# Antibody variants against a nucleotidyl transferase domain

The surface this antibody Fv covers combines a hydrophobic patch, neighbouring aspartates and a lysine-rich stretch of helix and loop. It belongs to the target, a polymerase nucleotidyl transferase domain-containing protein.

Target sequence: MGLEENIDQRLKRIKPTLQEKYHVSKIGYFGSFAREEQTEESDIDILVEFSKPIGLEFVSLKEYLEQELNRSVDLVTVKALKPQLKESILREVIYQ

Starting antibody: VH: QITLKESGPTLVKPTQTLTLTCTFSGFSLATSYRGVSWIRQPPGKALEWLASIWYDDNKYYNPSLKSRLTVTKDTSKNQVVLTMTNMDPVDTATYYCARDRLSSLDYWGQGTLVTVSS VL: DIQMTQSPSSLSTSVGDRVTITCRASQDIDDYVAWYQQKPGKAPKLLIYDAGTLQSGVASRFSGSGSGTDFTFTISSLQPEDVATYFCQQVYSTSETFGQGTKLEIK

The predicted pose of the binder on its target:
Amino acid sequence: MGLEENIDQRLKRIKPTLQEKYHVSKIGYFGSFAREEQTEESDIDILVEFSKPIGLEFVSLKEYLEQELNRSVDLVTVKALKPQLKESILREVIYQ
Amino acid sequence: QITLKESGPTLVKPTQTLTLTCTFSGFSLATSYRGVSWIRQPPGKALEWLASIWYDDNKYYNPSLKSRLTVTKDTSKNQVVLTMTNMDPVDTATYYCARDRLSSLDYWGQGTLVTVSS
Amino acid sequence: DIQMTQSPSSLSTSVGDRVTITCRASQDIDDYVAWYQQKPGKAPKLLIYDAGTLQSGVASRFSGSGSGTDFTFTISSLQPEDVATYFCQQVYSTSETFGQGTKLEIK
Repeated sequence: MGLEENIDQRLKRIKPTLQEKYHVSKIGYFGSFAREEQTEESDIDILVEFSKPIGLEFVSLKEYLEQELNRSVDLVTVKALKPQLKESILREVIYQ
Repeated sequence: QITLKESGPTLVKPTQTLTLTCTFSGFSLATSYRGVSWIRQPPGKALEWLASIWYDDNKYYNPSLKSRLTVTKDTSKNQVVLTMTNMDPVDTATYYCARDRLSSLDYWGQGTLVTVSS
Repeated sequence: DIQMTQSPSSLSTSVGDRVTITCRASQDIDDYVAWYQQKPGKAPKLLIYDAGTLQSGVASRFSGSGSGTDFTFTISSLQPEDVATYFCQQVYSTSETFGQGTKLEIK
């Protein structure tokens, strides 16, 4: 039996809190974790969408995800992605 | 912890070529969707973006300076190198490197002042 | 190339005052604006990205708003430690241009 949940299991477990407290409508990961190229020091690249604007809670959400995933998180919305990166990221993202 | 540091000459004569190295730690350009940008600032003046290089070796240059600039990377050494030709006294500035991420420049080096004078 | 026109170029005001700085883009750049604070002798520090998203660890008195071509940066109640030069930056294009800066001073 594994001692730790993988990223998919962890995101699924916390999804009710993401929806209720942080108004997350969609969440996924991309980058090294999506390609299974991560190292012990890799950040998790998280792509998020909200059902309504959350303002300052964005920073709180980032910190919550870091705590729950036990790793640094690079949190970004689809809207905030630099245009030259958007197509590549959206092609590889793994949504929960 | 993410850090960046600029190194190179602090004094350059007019017409010479400037070569600056950005050495960074806490991230790698082998990691997708990361970049390093070069920005300069003449004393008391505005920030001016110079060049960016990304994880996939895409390079972008300030159009007004493009003929004078080259940016390269050595991913294994965590280094990015900026070369700027035909230096002139108006190029006297503090030169910064910064991590370019998904939406912003979130970590900056301390900067290095480069003076161009005869 | 996308130009960012920032105003005012300088501003002198009192502790506790509301400060407003604007940037106008030469074309529609959606929300692709970042704001930086630079204290004398220091490198710039990211405060706000995506026009209105506060960077981690940044005081809540700082805020940003706008979309398209007109963007606003606000300090709700000026503190002594906010004396700095402030820059906007567009990150819509791969040529990531800055505004001219606003030097903020305390009267």

Binder residues carry the prefix HC (heavy chain) or LC (light chain) and are numbered sequentially along each chain; residues without a prefix are the target's. All structures and outcomes here come from computation, not experiment. Each variant is built on and compared with the reference, the best design so far.

## 1. HC serine 32 to tyrosine

HC Ser32 hydrogen-bonds to Arg35. Is it true that tyrosine here would impair recognition?

No, predicted recognition stays steady, and the starting design remains the reference. Tyrosine keeps the hydrogen bond and also rests against Arg35, but the added contact appears to count for little.

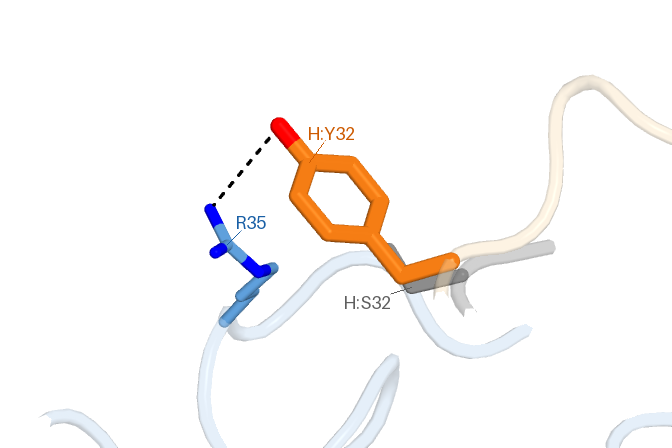
HC serine 32 to tyrosine beside Arg35, with the old side chain gray, the new one orange and the target blue. In every panel, a dashed line is a polar contact in that particular model; the description keeps to bonds found in a majority of the models.

## 2. LC tyrosine 49 to histidine

The framework residue LC Tyr49 only grazes Phe58 and Leu75. Does a histidine variant retain, exceed or fall short of the reference's binding?

It is predicted to exceed it and becomes the reference. Histidine makes no consistent target contact, so the contacts do not explain the gain.

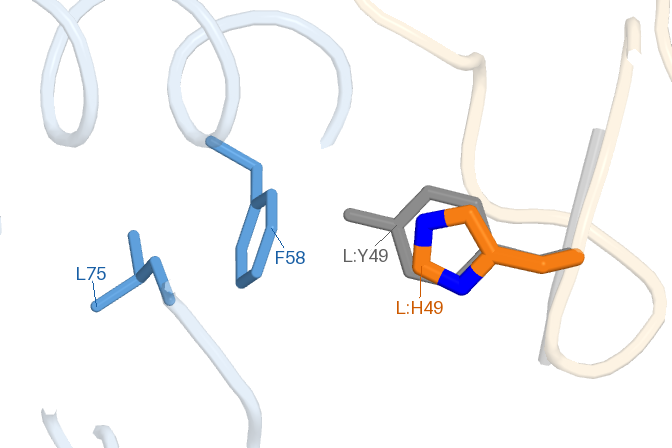
LC tyrosine 49 to histidine, with Phe58 and Leu75.

## 3. HC tryptophan 54 to arginine

HC Trp54, in CDR-H2, lies against Lys82 and Leu85. Were the binder to carry arginine here, how would it fare?

Likely far worse than the reference, so tryptophan stays. The model cannot place this variant reliably. Plausibly, the substitution removes a broad nonpolar surface and brings a positive charge too near Lys82.

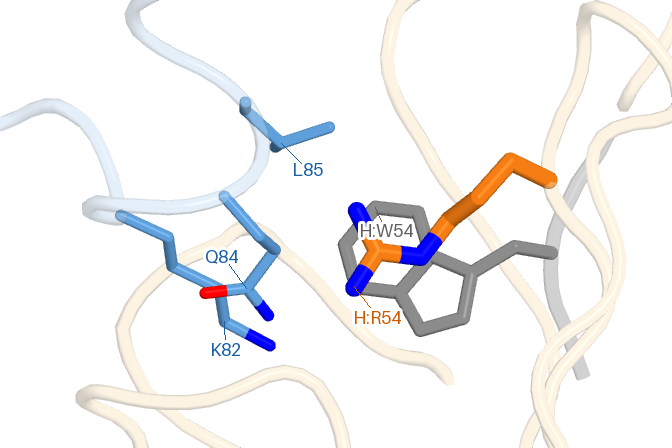
HC tryptophan 54 to arginine, with Lys82, Gln84 and Leu85.

## 4. HC leucine 102 to tyrosine

HC Leu102, in CDR-H3, nestles against Phe30, Val76 and Leu81, and its backbone hydrogen-bonds to that of Lys82. Which binds more tightly, the tyrosine variant or the reference?

Neither; they look equivalent in the prediction, and leucine stays. Tyrosine preserves those contacts, reaches Ile89 and hydrogen-bonds to Asp45, while LC Val91 meets Lys82. The hydrophobic patch seems to accept a larger ring without rewarding it.

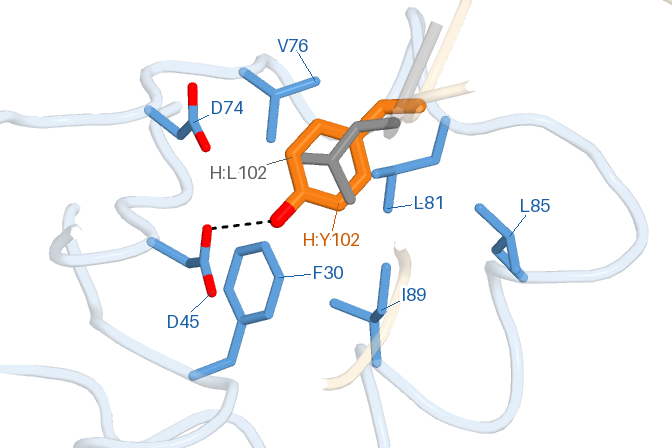
HC leucine 102 to tyrosine, with Phe30, Asp45, Val76, Leu81 and Ile89.

## 5. LC aspartate 31 to threonine

LC Asp31, in CDR-L1, lies against Lys79 and forms a salt bridge with it. Is it true that threonine would impair recognition?

No, predicted recognition improves greatly, and this variant becomes the reference. Threonine only brushes Lys79, but Lys82 gains a backbone hydrogen bond from HC Arg101 and contact with LC Val91. The benefit may come from better seating around Lys82, or from no longer having to strip water from a carboxylate.

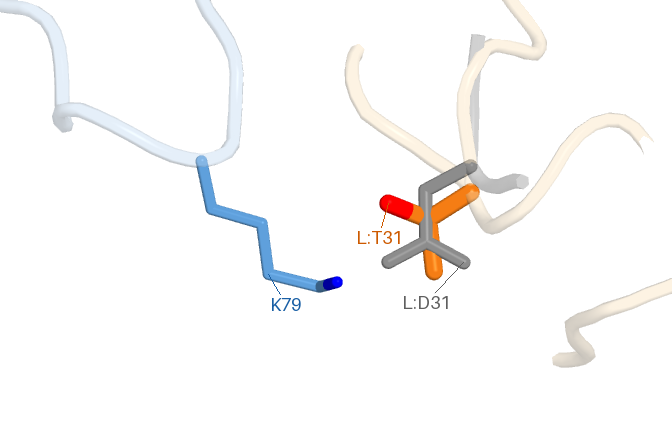
LC aspartate 31 to threonine, with Lys79.

## 6. HC threonine 31 to asparagine

HC Thr31, in CDR-H1, has no persistent contact with the target. Does asparagine retain, exceed or fall short of the reference's binding?

Predicted binding falls short, so threonine stays. The new residue's backbone hydrogen-bonds to Arg35, but HC Ser32 loses its own bond there. HC Arg101 settles against Asp74 while losing its Asp45 salt bridge and its backbone bond to Lys82. These indirect losses may outweigh the gains.

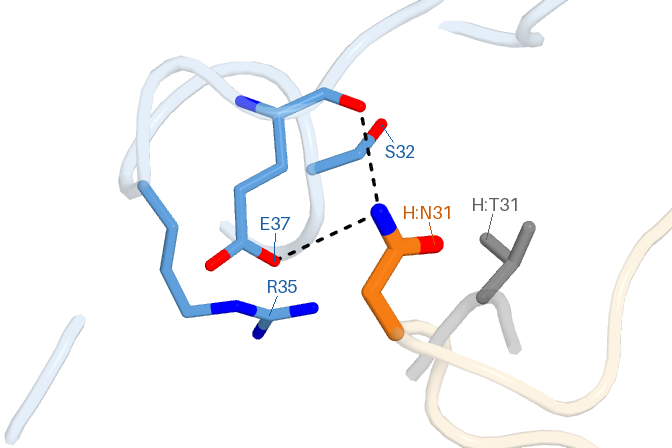
HC threonine 31 to asparagine, with the target's Ser32, Arg35 and Glu37.

## 7. HC arginine 101 to glycine

HC Arg101, in CDR-H3, forms salt bridges with Asp45 and Asp74 and a backbone hydrogen bond to Lys82. How would a binder with glycine here fare?

Likely better than the reference, which it replaces. Glycine merely skims Lys82 and Leu85, but HC Arg99 now pairs with Asp74, although the like-charged HC Asp106 also comes near that aspartate. The hydrogen bond to Arg35 passes from HC Ser32 to the HC Thr31 backbone. Removing a bulky side chain may let the loop settle while another arginine supplies the charge.

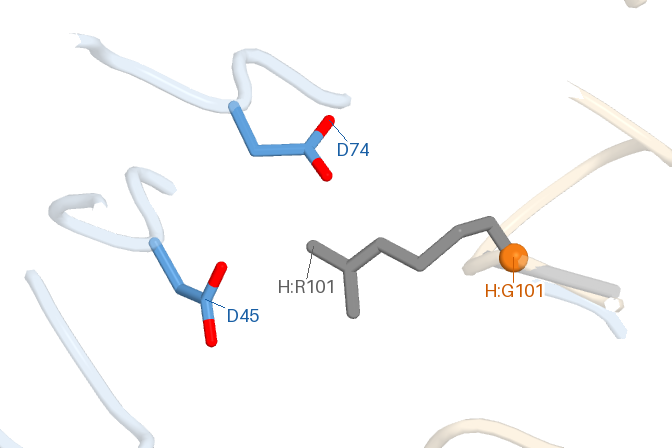
HC arginine 101 to glycine, with Asp45 and Asp74.

## 8. LC tyrosine 32 to leucine

LC Tyr32, in CDR-L1, touches Leu81 and Pro83 and hydrogen-bonds to Lys86 and the backbones of Lys79 and Leu81. Which binds more tightly, the leucine variant or the reference?

Neither is predicted to lead, so tyrosine stays. Leucine gives up the hydrogen bonds and sits against Ala80 and Pro83, while HC Gly101 gains a backbone bond to Lys82. These contacts may offset the loss.

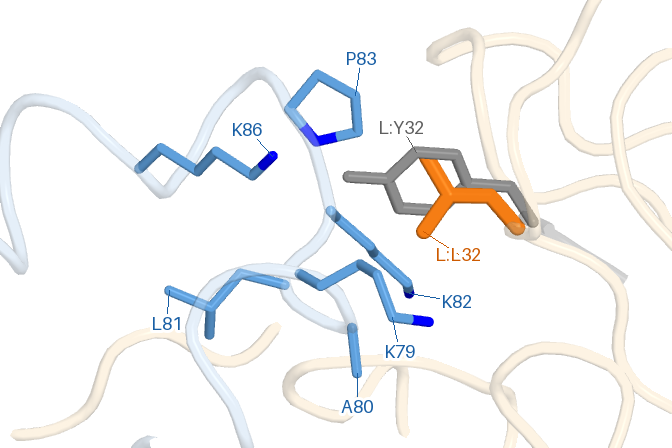
LC tyrosine 32 to leucine, with Lys79, Ala80, Leu81, Pro83 and Lys86.

## 9. HC glycine 101 to tyrosine

HC Gly101 makes only glancing contact with Lys82 and Leu85. Is it true that tyrosine would impair recognition?

Yes, predicted recognition is severely impaired, and glycine stays. Tyrosine hydrogen-bonds to Asp45 and leans on Asp74, but HC Leu102 loses Phe30. HC Tyr33 trades Ser88 for Leu85, and the Arg35 bond returns to HC Ser32. Since arginine also trails glycine, bulk here probably disturbs the fit of neighbouring residues.

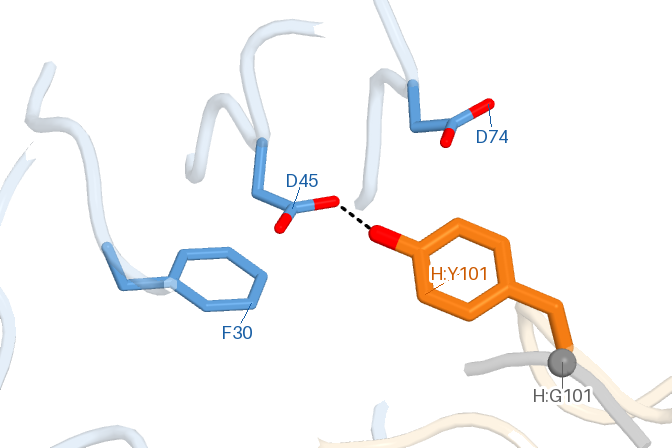
HC glycine 101 to tyrosine, with Phe30, Asp45 and Asp74.

## 10. HC threonine 31 to asparagine

In the current reference, HC Thr31 hydrogen-bonds to Arg35 through its backbone. Does asparagine in this setting retain, exceed or fall short of the reference's binding?

It is predicted to retain it, and threonine stays. The backbone bond persists. This reference differs from the one for variant 6 only at HC position 101, suggesting that the earlier penalty depends on having arginine there.

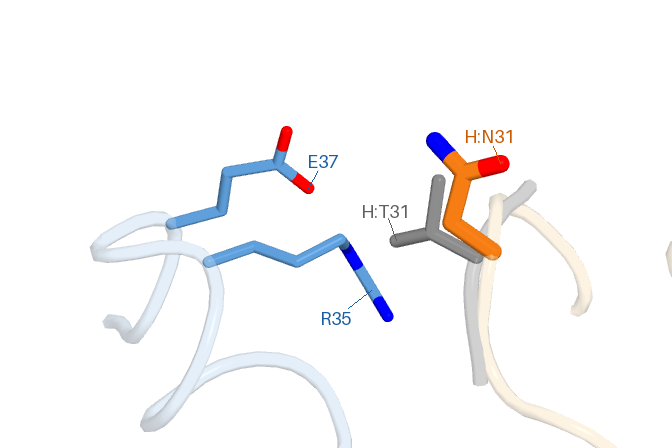
HC threonine 31 to asparagine, with Arg35 and Glu37.

## 11. HC aspartate 100 to glycine

HC Asp100, in CDR-H3, forms a salt bridge with Lys82. Were it glycine, how would the binder fare?

Likely on par with the reference, which is kept. Glycine hardly reaches Lys82, while HC Trp54 gains contact with Gln84. The bridge may be dispensable because LC Glu96 also pairs with that lysine.

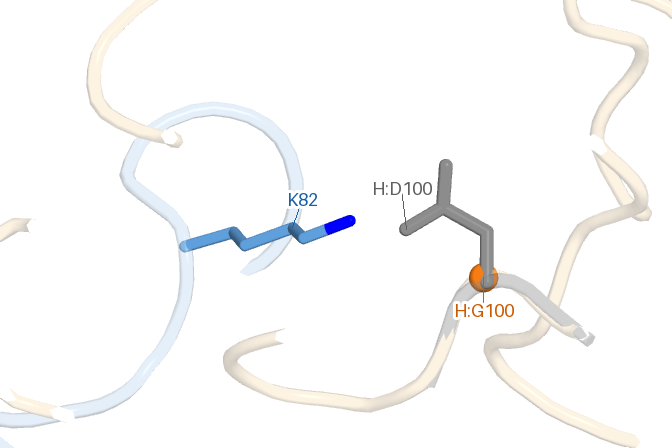
HC aspartate 100 to glycine, with Lys82.

## 12. LC glutamate 96 to tryptophan

LC Glu96 forms its salt bridge with Lys82 from CDR-L3. Which binds more tightly, the tryptophan variant or the reference?

The reference does in the prediction, so glutamate stays. Tryptophan only grazes Lys82 and Gln84. Although LC Ser56 gains contact with Lys62, LC Tyr32 no longer rests against Leu81, LC Val91 against Lys82, or LC Thr94 against Gln84. The large ring probably unsettles the light chain's fit as well as removing a charge partner.

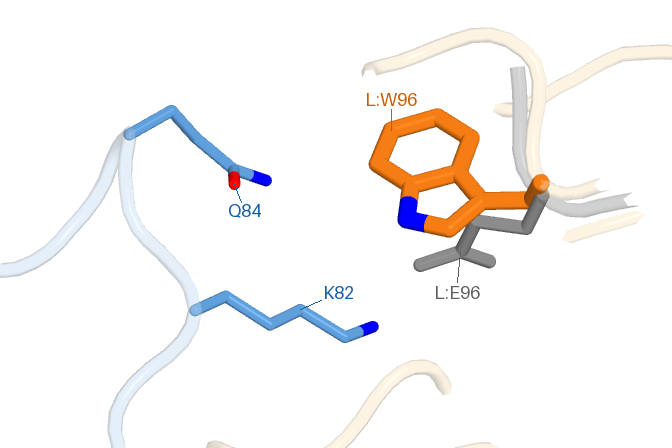
LC glutamate 96 to tryptophan, with Lys82 and Gln84.

## 13. HC leucine 102 to glutamate

HC Leu102 contacts Phe30, Val76 and Leu81 and shares a backbone hydrogen bond with Lys82. Is it true that glutamate would impair recognition?

Yes, the predicted loss is large, and leucine stays. No dependable structure emerges, so the new contacts are unknown. Because leucine and tyrosine both fit, the likely problem is burying a negative charge in a hydrophobic patch near Asp45.

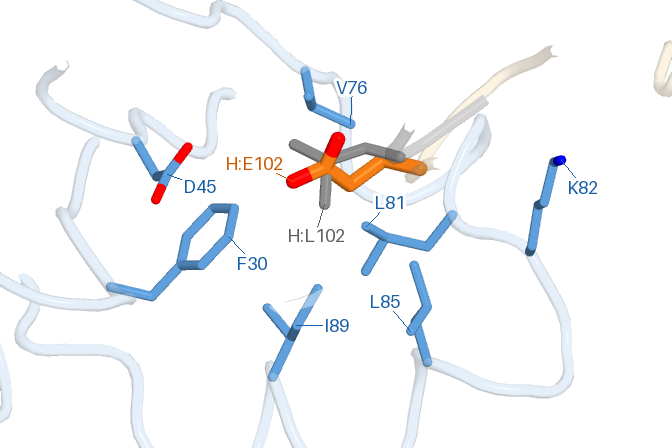
HC leucine 102 to glutamate, with Phe30, Asp45, Val76 and Leu81.

## 14. HC threonine 31 to lysine

HC Thr31 reaches Arg35 through a backbone hydrogen bond. Does a lysine variant retain, exceed or fall short of the reference's binding?

Predicted binding is retained, and the reference stands. Lysine keeps that bond and adds a salt bridge with Glu37, while HC Tyr33 loses contact with the target's Gly31. The new bridge may be too exposed to water to add much.

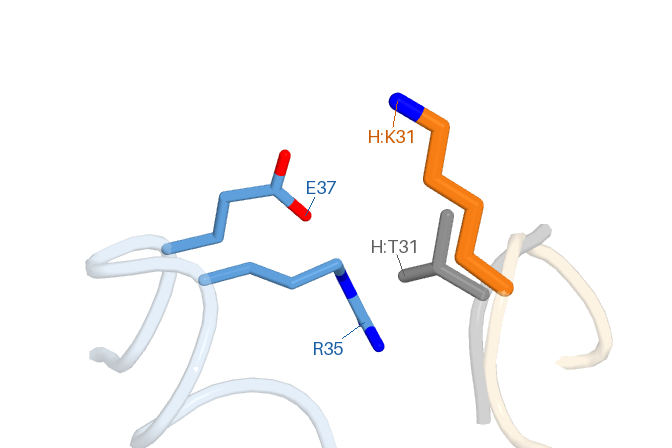
HC threonine 31 to lysine, with Arg35 and Glu37.

## 15. HC tyrosine 33 to phenylalanine

HC Tyr33, in CDR-H1, sits against Phe30, Gly31, Ser88, Ile89 and Glu92 and hydrogen-bonds to Glu92. How would the binder fare with phenylalanine?

Likely level with the reference, so tyrosine stays. Phenylalanine touches the same residues without the hydrogen bond, suggesting that the hydroxyl contributes little.

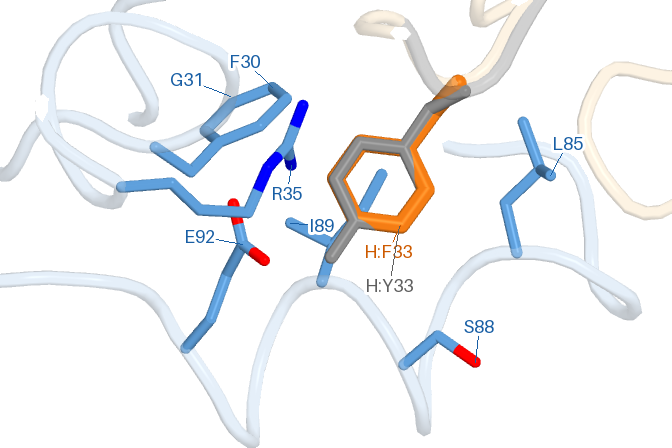
HC tyrosine 33 to phenylalanine, with Phe30, Gly31, Ser88, Ile89 and Glu92.

## 16. LC tyrosine 92 to methionine

LC Tyr92, in CDR-L3, rests on Pro83. Which binds more tightly, the methionine variant or the reference?

Neither; their computed binding is similar, and tyrosine stays. Methionine scarcely meets Pro83, and HC Tyr33 loses contact with the target's Gly31. This ring's contact with the proline appears dispensable.

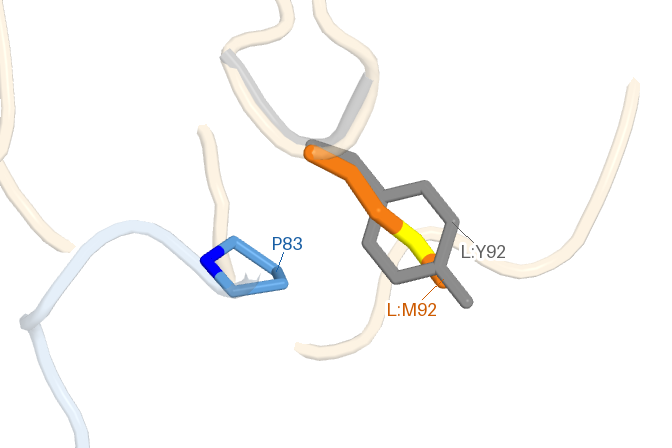
LC tyrosine 92 to methionine, with Pro83.

## What the target wants from a binder

The best design overall is variant 7, which combines LC tyrosine 49 to histidine, LC aspartate 31 to threonine and HC arginine 101 to glycine. It is predicted to bind far better than the start, with a confidently modelled interface.

Final antibody: VH: QITLKESGPTLVKPTQTLTLTCTFSGFSLATSYRGVSWIRQPPGKALEWLASIWYDDNKYYNPSLKSRLTVTKDTSKNQVVLTMTNMDPVDTATYYCARDGLSSLDYWGQGTLVTVSS VL: DIQMTQSPSSLSTSVGDRVTITCRASQDIDTYVAWYQQKPGKAPKLLIHDAGTLQSGVASRFSGSGSGTDFTFTISSLQPEDVATYFCQQVYSTSETFGQGTKLEIK

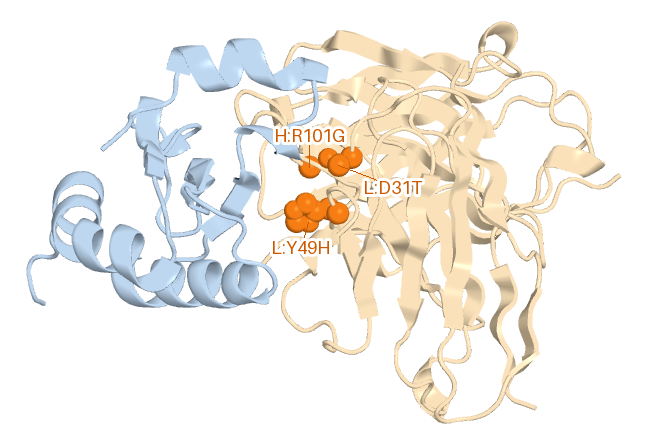
The final complex, with the target pale blue, the binder pale orange and the side chains that differ from the start as orange spheres.

The predictions favor leucine or tyrosine at HC 102 against Phe30, Val76 and Leu81, and tryptophan at HC 54 over Lys82 and Leu85. Either tyrosine or phenylalanine serves at HC 33. Near Lys82, they favor keeping glutamate at LC 96, whereas HC Asp100 can be spared. HC Arg34 and HC Arg99 pair with the target's aspartates in the model, though neither is tested by substitution.

They also favor glycine at HC 101, histidine over tyrosine at LC 49, and neutral threonine at LC 31. In the final model, that threonine hydrogen-bonds to Lys79 while LC Asp50 supplies the salt bridge. HC 32, LC 32 and LC 92 tolerate the substitutions tried, as does HC 31 once HC 101 is glycine.

The predictions argue against glutamate at HC 102, arginine at HC 54, and bulky side chains at HC 101 or LC 96. On this surface, they appear to reward a good fit of the loops more than an extra hydrogen bond or salt bridge.